# A minibinder against ATP synthase subunit F

The starting design was a helical minibinder of 94 residues, set against ATP synthase subunit F from Clostridia.

Target sequence: MKSFLISDNIDTLIGMRLSGVDGVICQTREEVLKTIEEKIKDVSIGVIVVTDIIKNMATTEIMEYKIKLDKTLIVEIPSINSKYEKNYITKYIRDSIGVKF

Starting binder: ESAAELIVKAAAEKAKKALEEADDDDDDDDDTKNLYAAIVLAAALLRGLMKAIENGKLTKDDFEELIKYVKGMPGGIAQFLQPLVVDFYKQLFQ

Predicted complex (target, then binder):
């Protein structure tokens, strides 16, 4: 089972490829949705990784995929191009699973 | 050692090797280098998690221990890796 990356930027693509995760760059919502639909049909791909910039291009559809897909997971990573305060990641953990800090 | 600790340690070793093979001493500042290292470590952790899941070796408790372990990592790395692990946990067990 493999992972596949959809990234907004080359640095994330290069970094993921260094660890054996292949991927593509998408620049438009249409490219993102087309790529997801192709990759969910590929039985060798169990996880699609998206940057948060990519998720923001197709937020509603990606949230629906996370809920509806049985055999393919969609997970998010921060993009080098996104503006995150470091407390955002901590808030995400607290809100999602109830782990206290 | 728990399964969670072994997976993170294996991911860290693979990330270290990948970063040593890359020429990353160009014009990058320390914050960019730390983010790049976090991306490479996240990819290595992703691969390790998928392999362990495929082999049937991870339980819900193992993922909960993994979240605790990642929380104890250095701040910038911990903050980067926690969303990945939490997304896996939510989609696999909730």
């Amino acid at each position: 089972m493999k992972s596949f990356l959809i990234s907004d930027n080359i640095d994330t693509l290069i970094g993921m490829r260094l660890s054996g995760v292949d991927g593509v760059i998408c620049q438009t919502r249409e490219e993102v949705l087309k790529t997801i639909e192709e990759k969910i049909k590929d039985v060798s791909i169990g996880v699609i990784v998206v940057t948060d910039i990519i998720k923001n291009m197709a937020t509603t559809e990606i949230m629906e995929y996370k809920i509806k897909l049985d055999k393919t997971l969609i997970v998010e990573i921060p993009s080098i191009n996104s503006k995150y305060e470091k407390n955002y990641i901590t808030k995400y953990i607290r809100d999602s699973i109830g782990v206290k800090f | 050692e728990s399964a969670a600790e072994l997976i993170v340690k294996a991911a860290a070793e693979k990330a270290k090797k990948a970063l040593e093979e890359a020429d990353d001493d160009d014009d990058d500042d320390d914050d960019t280098k730390n983010l790049y290292a976090a991306i490479v470590l996240a990819a290595a952790l992703l691969r390790g998690l998928m392999k362990a899941i495929e082999n049937g070796k991870l339980t819900k408790d193992d993922f909960e221990e993994l979240i605790k372990y990642v929380k104890g990592m250095p701040g910038g790395i911990a903050q980067f890796l926690q969303p990945l692990v939490v997304d896996f946990y939510k989609q696999l067990f909730q």

Binder helix 2 lay along the target helix spanning D11 to S19 and reached the target's N-terminus. Binder helix 4 followed the target strand around L73 and V75, while helix 1 touched target L18. All structures and binding effects here were computed, and none was measured. Each round was compared with the incumbent, the best design up to that point.

## The target's N-terminus and neighboring strands

With A18->V, M50->Q, K90->R and Q91->M in round 1, the binder was expected to bind less tightly. Binder M50 had rested against target M1, K2, S3 and V47, and binder Q91 had hydrogen-bonded to the backbone of target I74. Methionine's side chain cannot donate that bond, a plausible cost, although the variant could not be placed reliably.

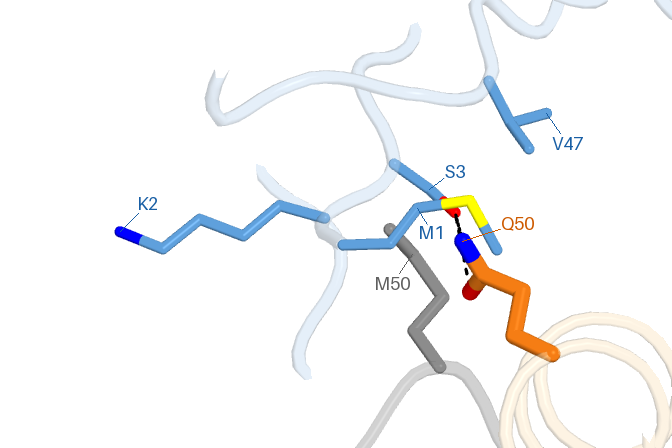
M50->Q beside target M1, K2, S3 and V47, with the old side chain gray, the new one orange and target residues blue. Here and below, any dashes link polar atoms that lie close in one sampled model; the description keeps to bonds found in a majority of the models.

In round 2, L46->N, R47->Y and D87->F added up to a large predicted setback. Binder R47 had bonded to the backbone of target S19, and binder D87 had formed a salt bridge with target K66. No dependable pose emerged, so blaming the loss of these polar anchors remained an inference.

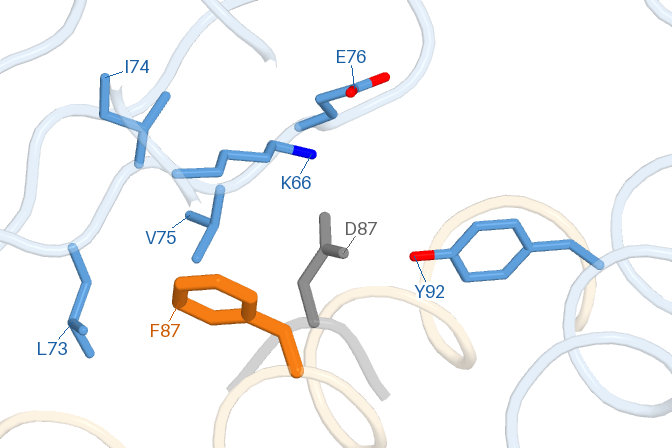
D87->F near target K66, V75 and E76, with the variant laid onto the earlier pose.

The predicted outcome for A43->K, L46->V and L92->F in round 3, against the incumbent, was a loss. Binder A43 had sat against target M16, and binder L92 against target L73. A long, charged lysine may have fitted poorly in alanine's place, but the modelled complex was too uncertain to tell.

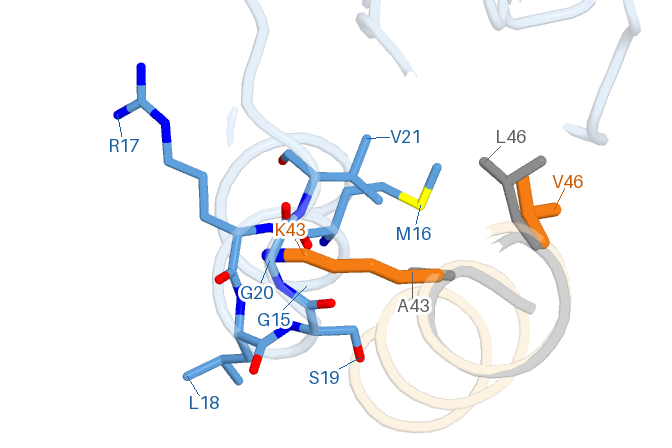
A43->K and L46->V laid onto the earlier pose, with target G15 through V21.

When round 4 made K71->W, Q82->F, V86->M and Q91->Y, predicted binding went down. Of these binder positions, only Q91 had held steady contacts, with target K66, L73 and I74. Losing its hydrogen bond was one possible cause, though there was no trustworthy pose to check.

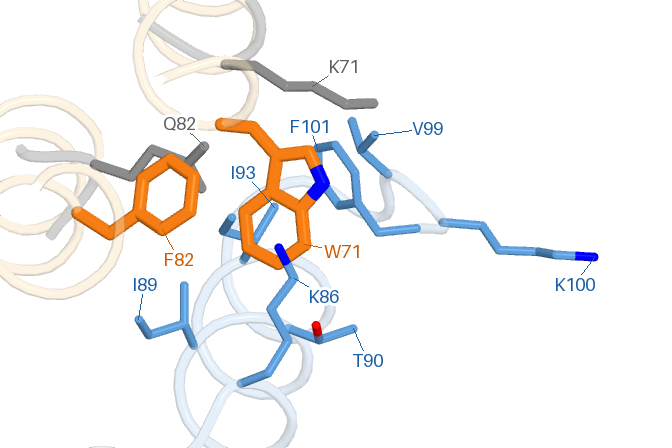
K71->W and Q82->F, with target K86, I89, I93 and F101.

In round 5, V40->L, V86->I and D87->R were predicted to weaken binding. Arginine put a positive charge where aspartate had paired with target K66, and leucine added bulk where binder V40 had met target G15 and L18. Repulsion or crowding could have been responsible, but the placement was again unresolved. The starting design remained the incumbent.

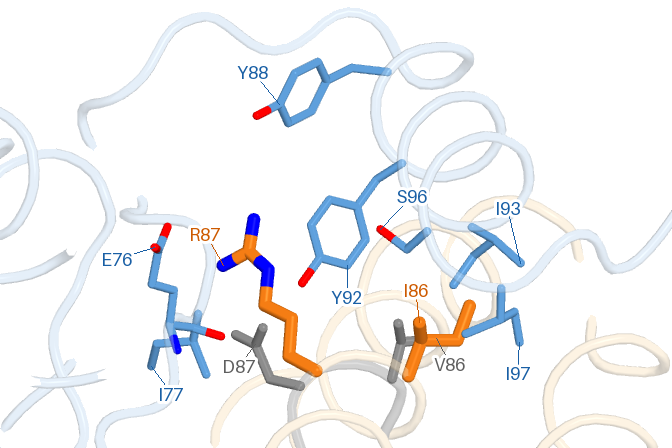
D87->R and V86->I laid onto the earlier pose, with target E76, I77, Y88 and Y92.

## The target helix around G15 and the loop around P78

With A43->G and F80->V in round 6, the binder was expected to bind far more tightly. Binder A43 had leaned on target M16 and binder F80 on target P78, whereas their smaller replacements only grazed the target. Binder V40 also lost its backbone hydrogen bond to target S19. These contacts did not explain the gain, though relief of crowding was conceivable. Both mutations were carried forward.

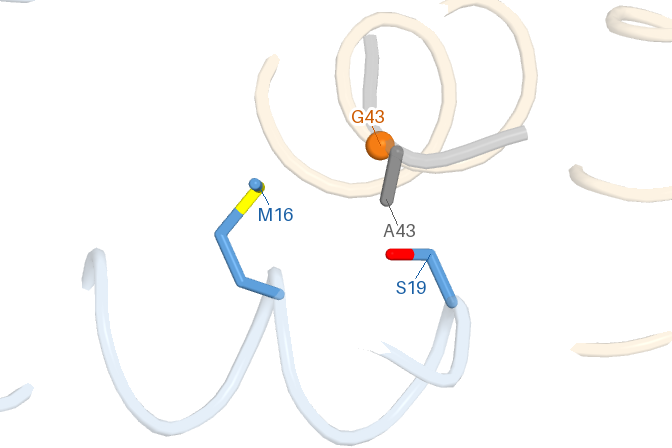
A43->G beside target M16 and S19, with the old binder laid onto the new pose.

Round 7, with I39->Y and L84->V, amounted to a predicted setback. Binder Y39 gained hydrogen bonds to the backbone of target P78, S79 and I80, and binder V84 still met target V75. However, the pose shifted, and binder helix 1 lost contact with target I93 and I97. New hydrogen bonds were not enough to make this pair favorable.

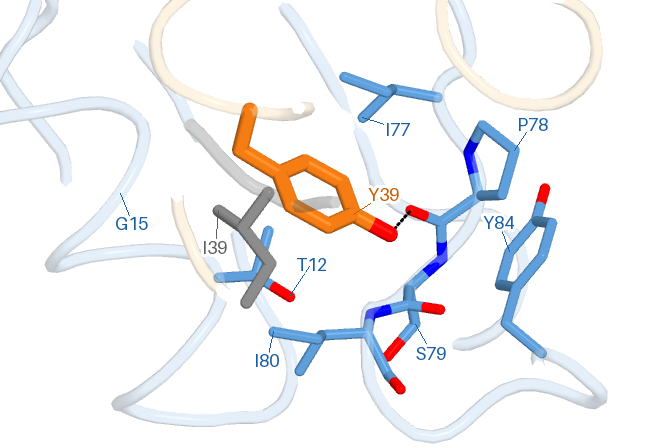
I39->Y among target T12, G15, P78, S79 and I80.

Against the incumbent, the predicted outcome for I39->Y, V40->S and Q79->I in round 8 was a gain, and all three were kept. Binder Y39 retained isoleucine's packing against target T12, G15 and M16 while bonding to the backbone of target P78 and I80, a dual role that suits a ring tipped with a hydroxyl.

As the pose shifted, binder S40 formed a backbone-to-backbone hydrogen bond with target G15, and the backbone of binder A44 bonded to target S19, suggesting that the smaller serine let the helices nestle together. Binder position 79 moved from target Y84 to target Y88 and I89. Since tyrosine also appeared in round 7, the accompanying mutations evidently mattered.

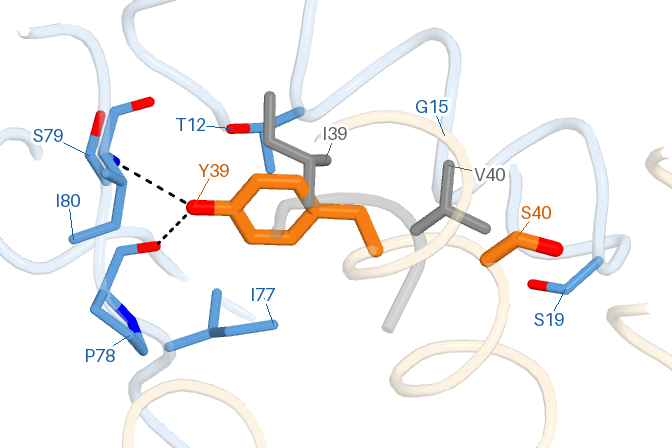
I39->Y and V40->S with target G15, S19, P78 and I80.

When L19->F, K33->L, L35->F and Q91->L were made in round 9, predicted binding fell sharply. Binder position 19 let go of target F101, and position 35 of target K86. Binder L91 touched target L73 but lacked glutamine's bond to the backbone of target I74. Any of these losses could have contributed.

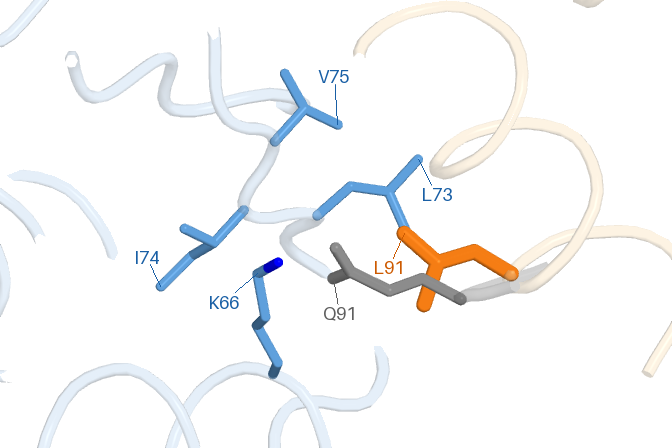
Q91->L beside target K66, L73, I74 and V75.

## The middle and end of binder helix 2

In round 10, G43->A, M50->L and P83->M were predicted to weaken binding. Binder A43 pressed against target M16, S19 and V21, binder L50 lacked methionine's contact with target S3, and binder M83 reached target E76. The pose moved and binder A44 lost its bond to target S19, perhaps because the added methyl group held the helices apart.

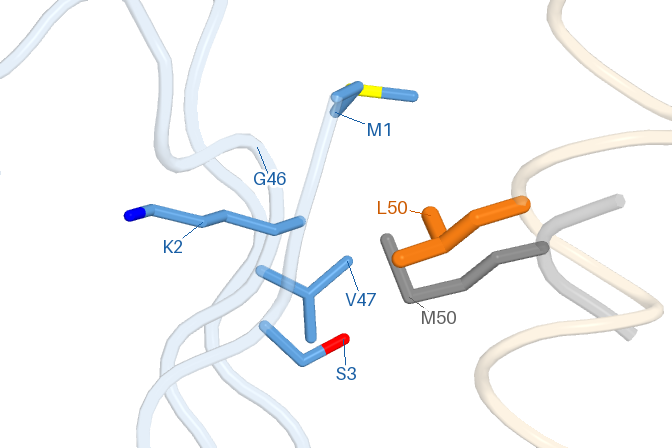
M50->L near target M1, K2, S3 and V47.

With just G43->A and M50->L in round 11, the binder was again expected to bind less tightly, so the loss did not require P83->M. The same contact with target S3 and the same bond from binder A44 disappeared. This fitted the idea of a tight space at position 43, without separating alanine's effect from leucine's.

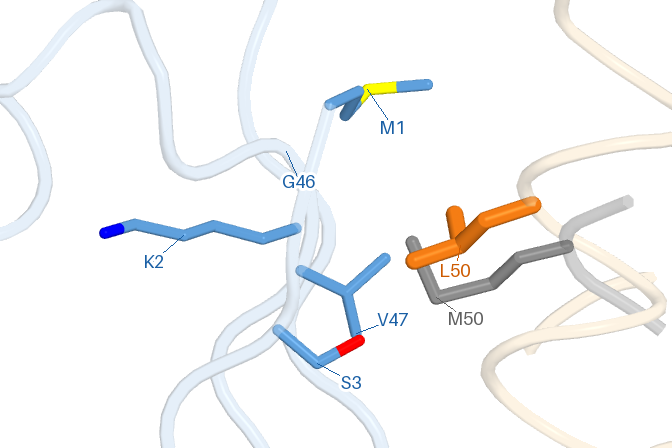
M50->L with target M1, K2, S3, G46 and V47.

The verdict on D23->W, L46->I, G75->D and K90->E in round 12 was a predicted improvement, and this variant became the incumbent. Binder W23 gave a previously unengaged loop position a contact with target F101. Binder I46 met target V47 and V49, where leucine had met target S3. Better hydrophobic matching plausibly helped, even as binder M50 withdrew from target M1 and K2. Neither new acidic residue held a steady contact.

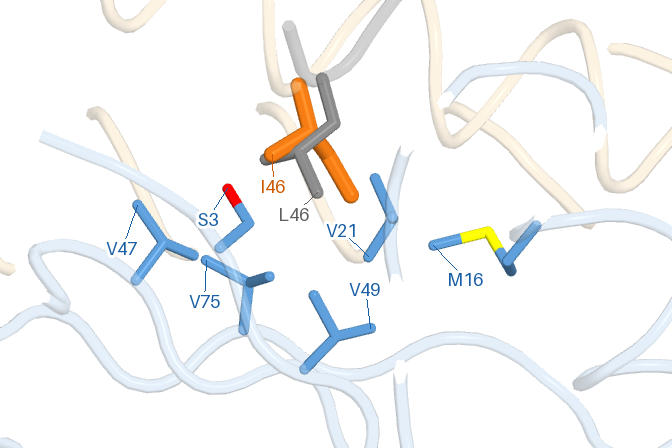
L46->I among target S3, V21, V47 and V49.

When round 13 introduced M50->Y, E54->M and V80->Y, predicted binding dropped. Binder Y50 added contacts with target M1 and L73, and binder Y80 settled against target P78 and I89. Yet binder M54 lost glutamate's hydrogen bond to the backbone of target M1, and binder N34 lost its bond to target R94. The extra packing apparently failed to compensate.

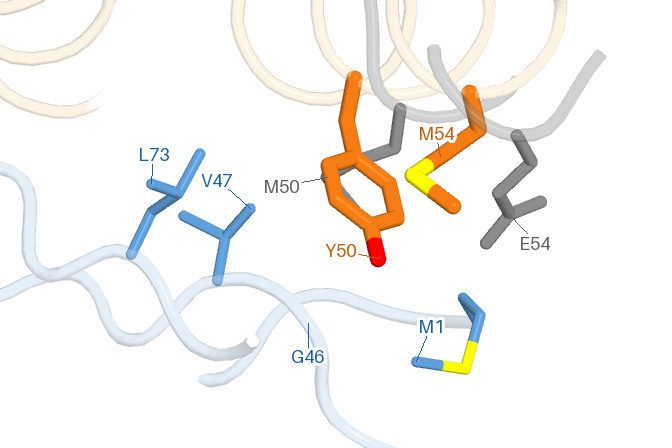
M50->Y and E54->M near target M1, G46, V47 and L73.

## The target's strand edge and C-terminal region

In round 14, A18->P, L84->V and Q91->L were predicted to weaken binding greatly. Binder P18 still touched target L18, but proline tends to disrupt a helix. The shorter binder V84 no longer reached target I77, and binder L91 again gave up the bond to target I74. Each offered a reasonable explanation, and none was tested alone.

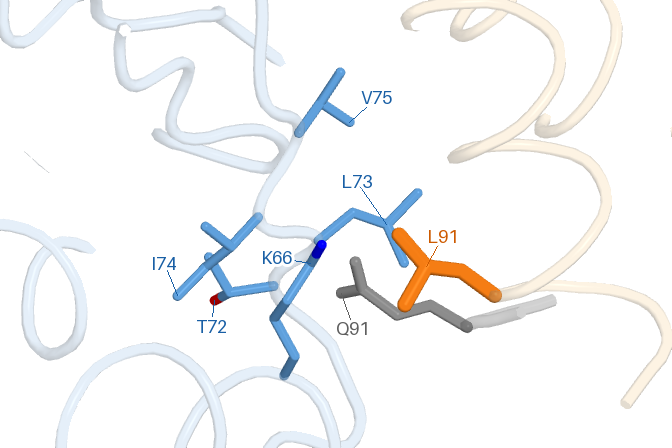
Q91->L alongside target K66 and T72 through V75.

Relative to the incumbent, the predicted outcome for K16->E, Y36->K, M50->F and I79->E in round 15 was a loss. Binder E16 gained a salt bridge with target R94, and binder F50 reached target M1 and L73. However, binder K36 lost tyrosine's contacts with target D11 and G15, and binder E79 left target I89. Placing charges at those packing positions may have outweighed the additions.

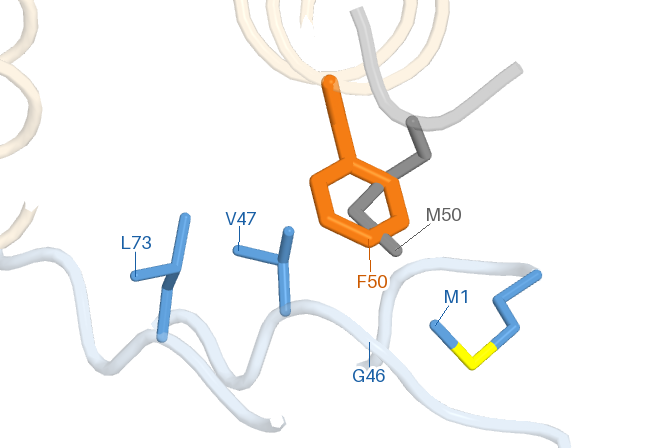
M50->F beside target M1, G46, V47 and L73.

When D31->W, Y36->W and A38->L were made in round 16, predicted binding declined. Binder W31 reached target I89, binder L38 reached target I80, and binder W36 bonded to target D11 while leaving target G15. Elsewhere, binder N34 lost its bond to target R94 and binder A12 parted from target I97, so the added bulk may have disturbed the surrounding fit.

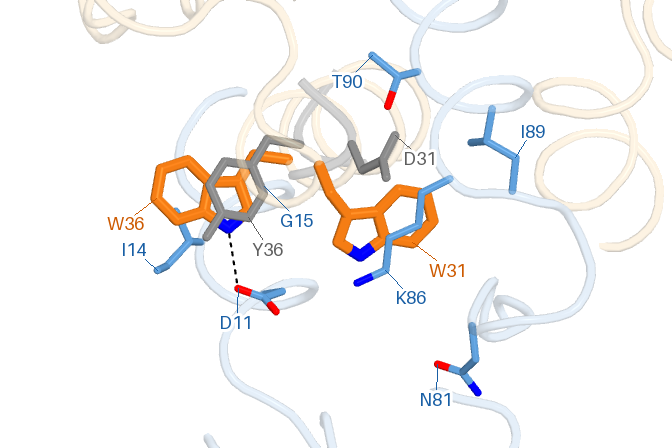
Y36->W and D31->W with target D11, I14, K86 and I89.

In round 17, K33->Y, G43->I, E54->L and D87->Y were predicted to weaken binding severely. Isoleucine probably crowded target M16, S19 and V21, which glycine had only brushed, and the binder lost the acidic side chains that had engaged target M1 and K66. With no credible pose for the variant, these explanations stayed tentative.

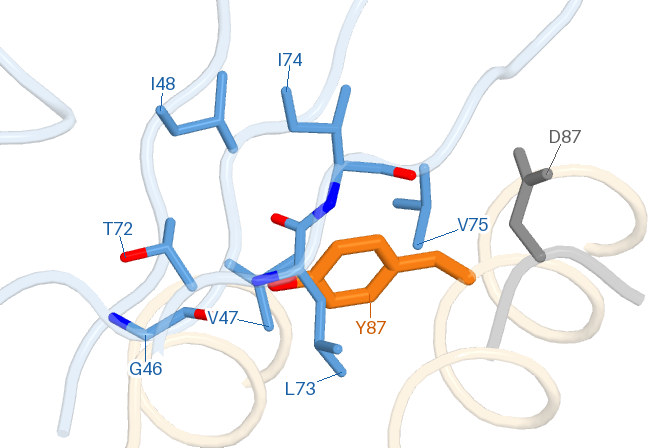
D87->Y laid onto the earlier pose, with target V47, L73, I74 and V75.

## The whole interface

The best design came from round 12 and was predicted to bind far better than the start, with a confidently modelled interface. It carried D23->W, I39->Y, V40->S, A43->G, L46->I, G75->D, Q79->I, F80->V and K90->E.

Final binder: ESAAELIVKAAAEKAKKALEEAWDDDDDDDDTKNLYAAYSLAGALIRGLMKAIENGKLTKDDFEELIKYVKGMPDGIAIVLQPLVVDFYEQLFQ

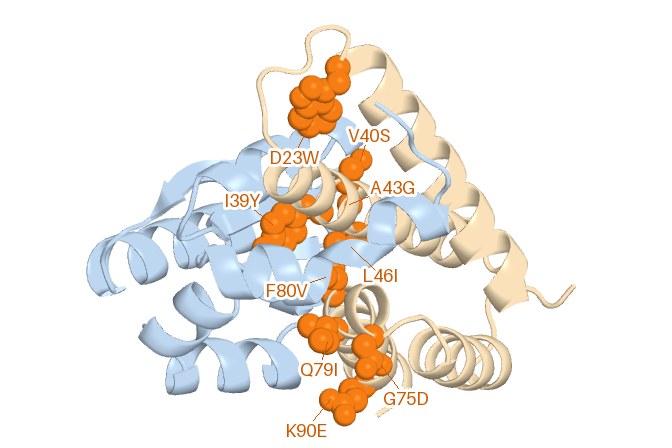
The final complex, with the target pale blue, the binder pale orange and side chains that differ from the start as orange spheres.

Because mutations always came in groups, preferences at single positions remained inferences. The predictions favored a binder helix 2 with small residues, S40 and G43, facing the target helix, and with Y39 combining packing and hydrogen bonds to the target's loop backbone. Around these, they favored hydrophobic binder side chains: I46 against target V47 and V49, I79 against target I89, W23 against target F101, and L84, F88 and L92 along the target strand.

They also favored keeping the binder's polar anchors: N34 to target R94, R47 to target S19, E54 to target M1, D87 to target K66 and Q91 to target I74. Every variant that replaced binder Y36, M50, E54, D87 or Q91, shortened L84 or enlarged position 43 was predicted to bind worse. Above all, the predictions argued against adding bulk at the expense of a close helix fit or an existing polar anchor.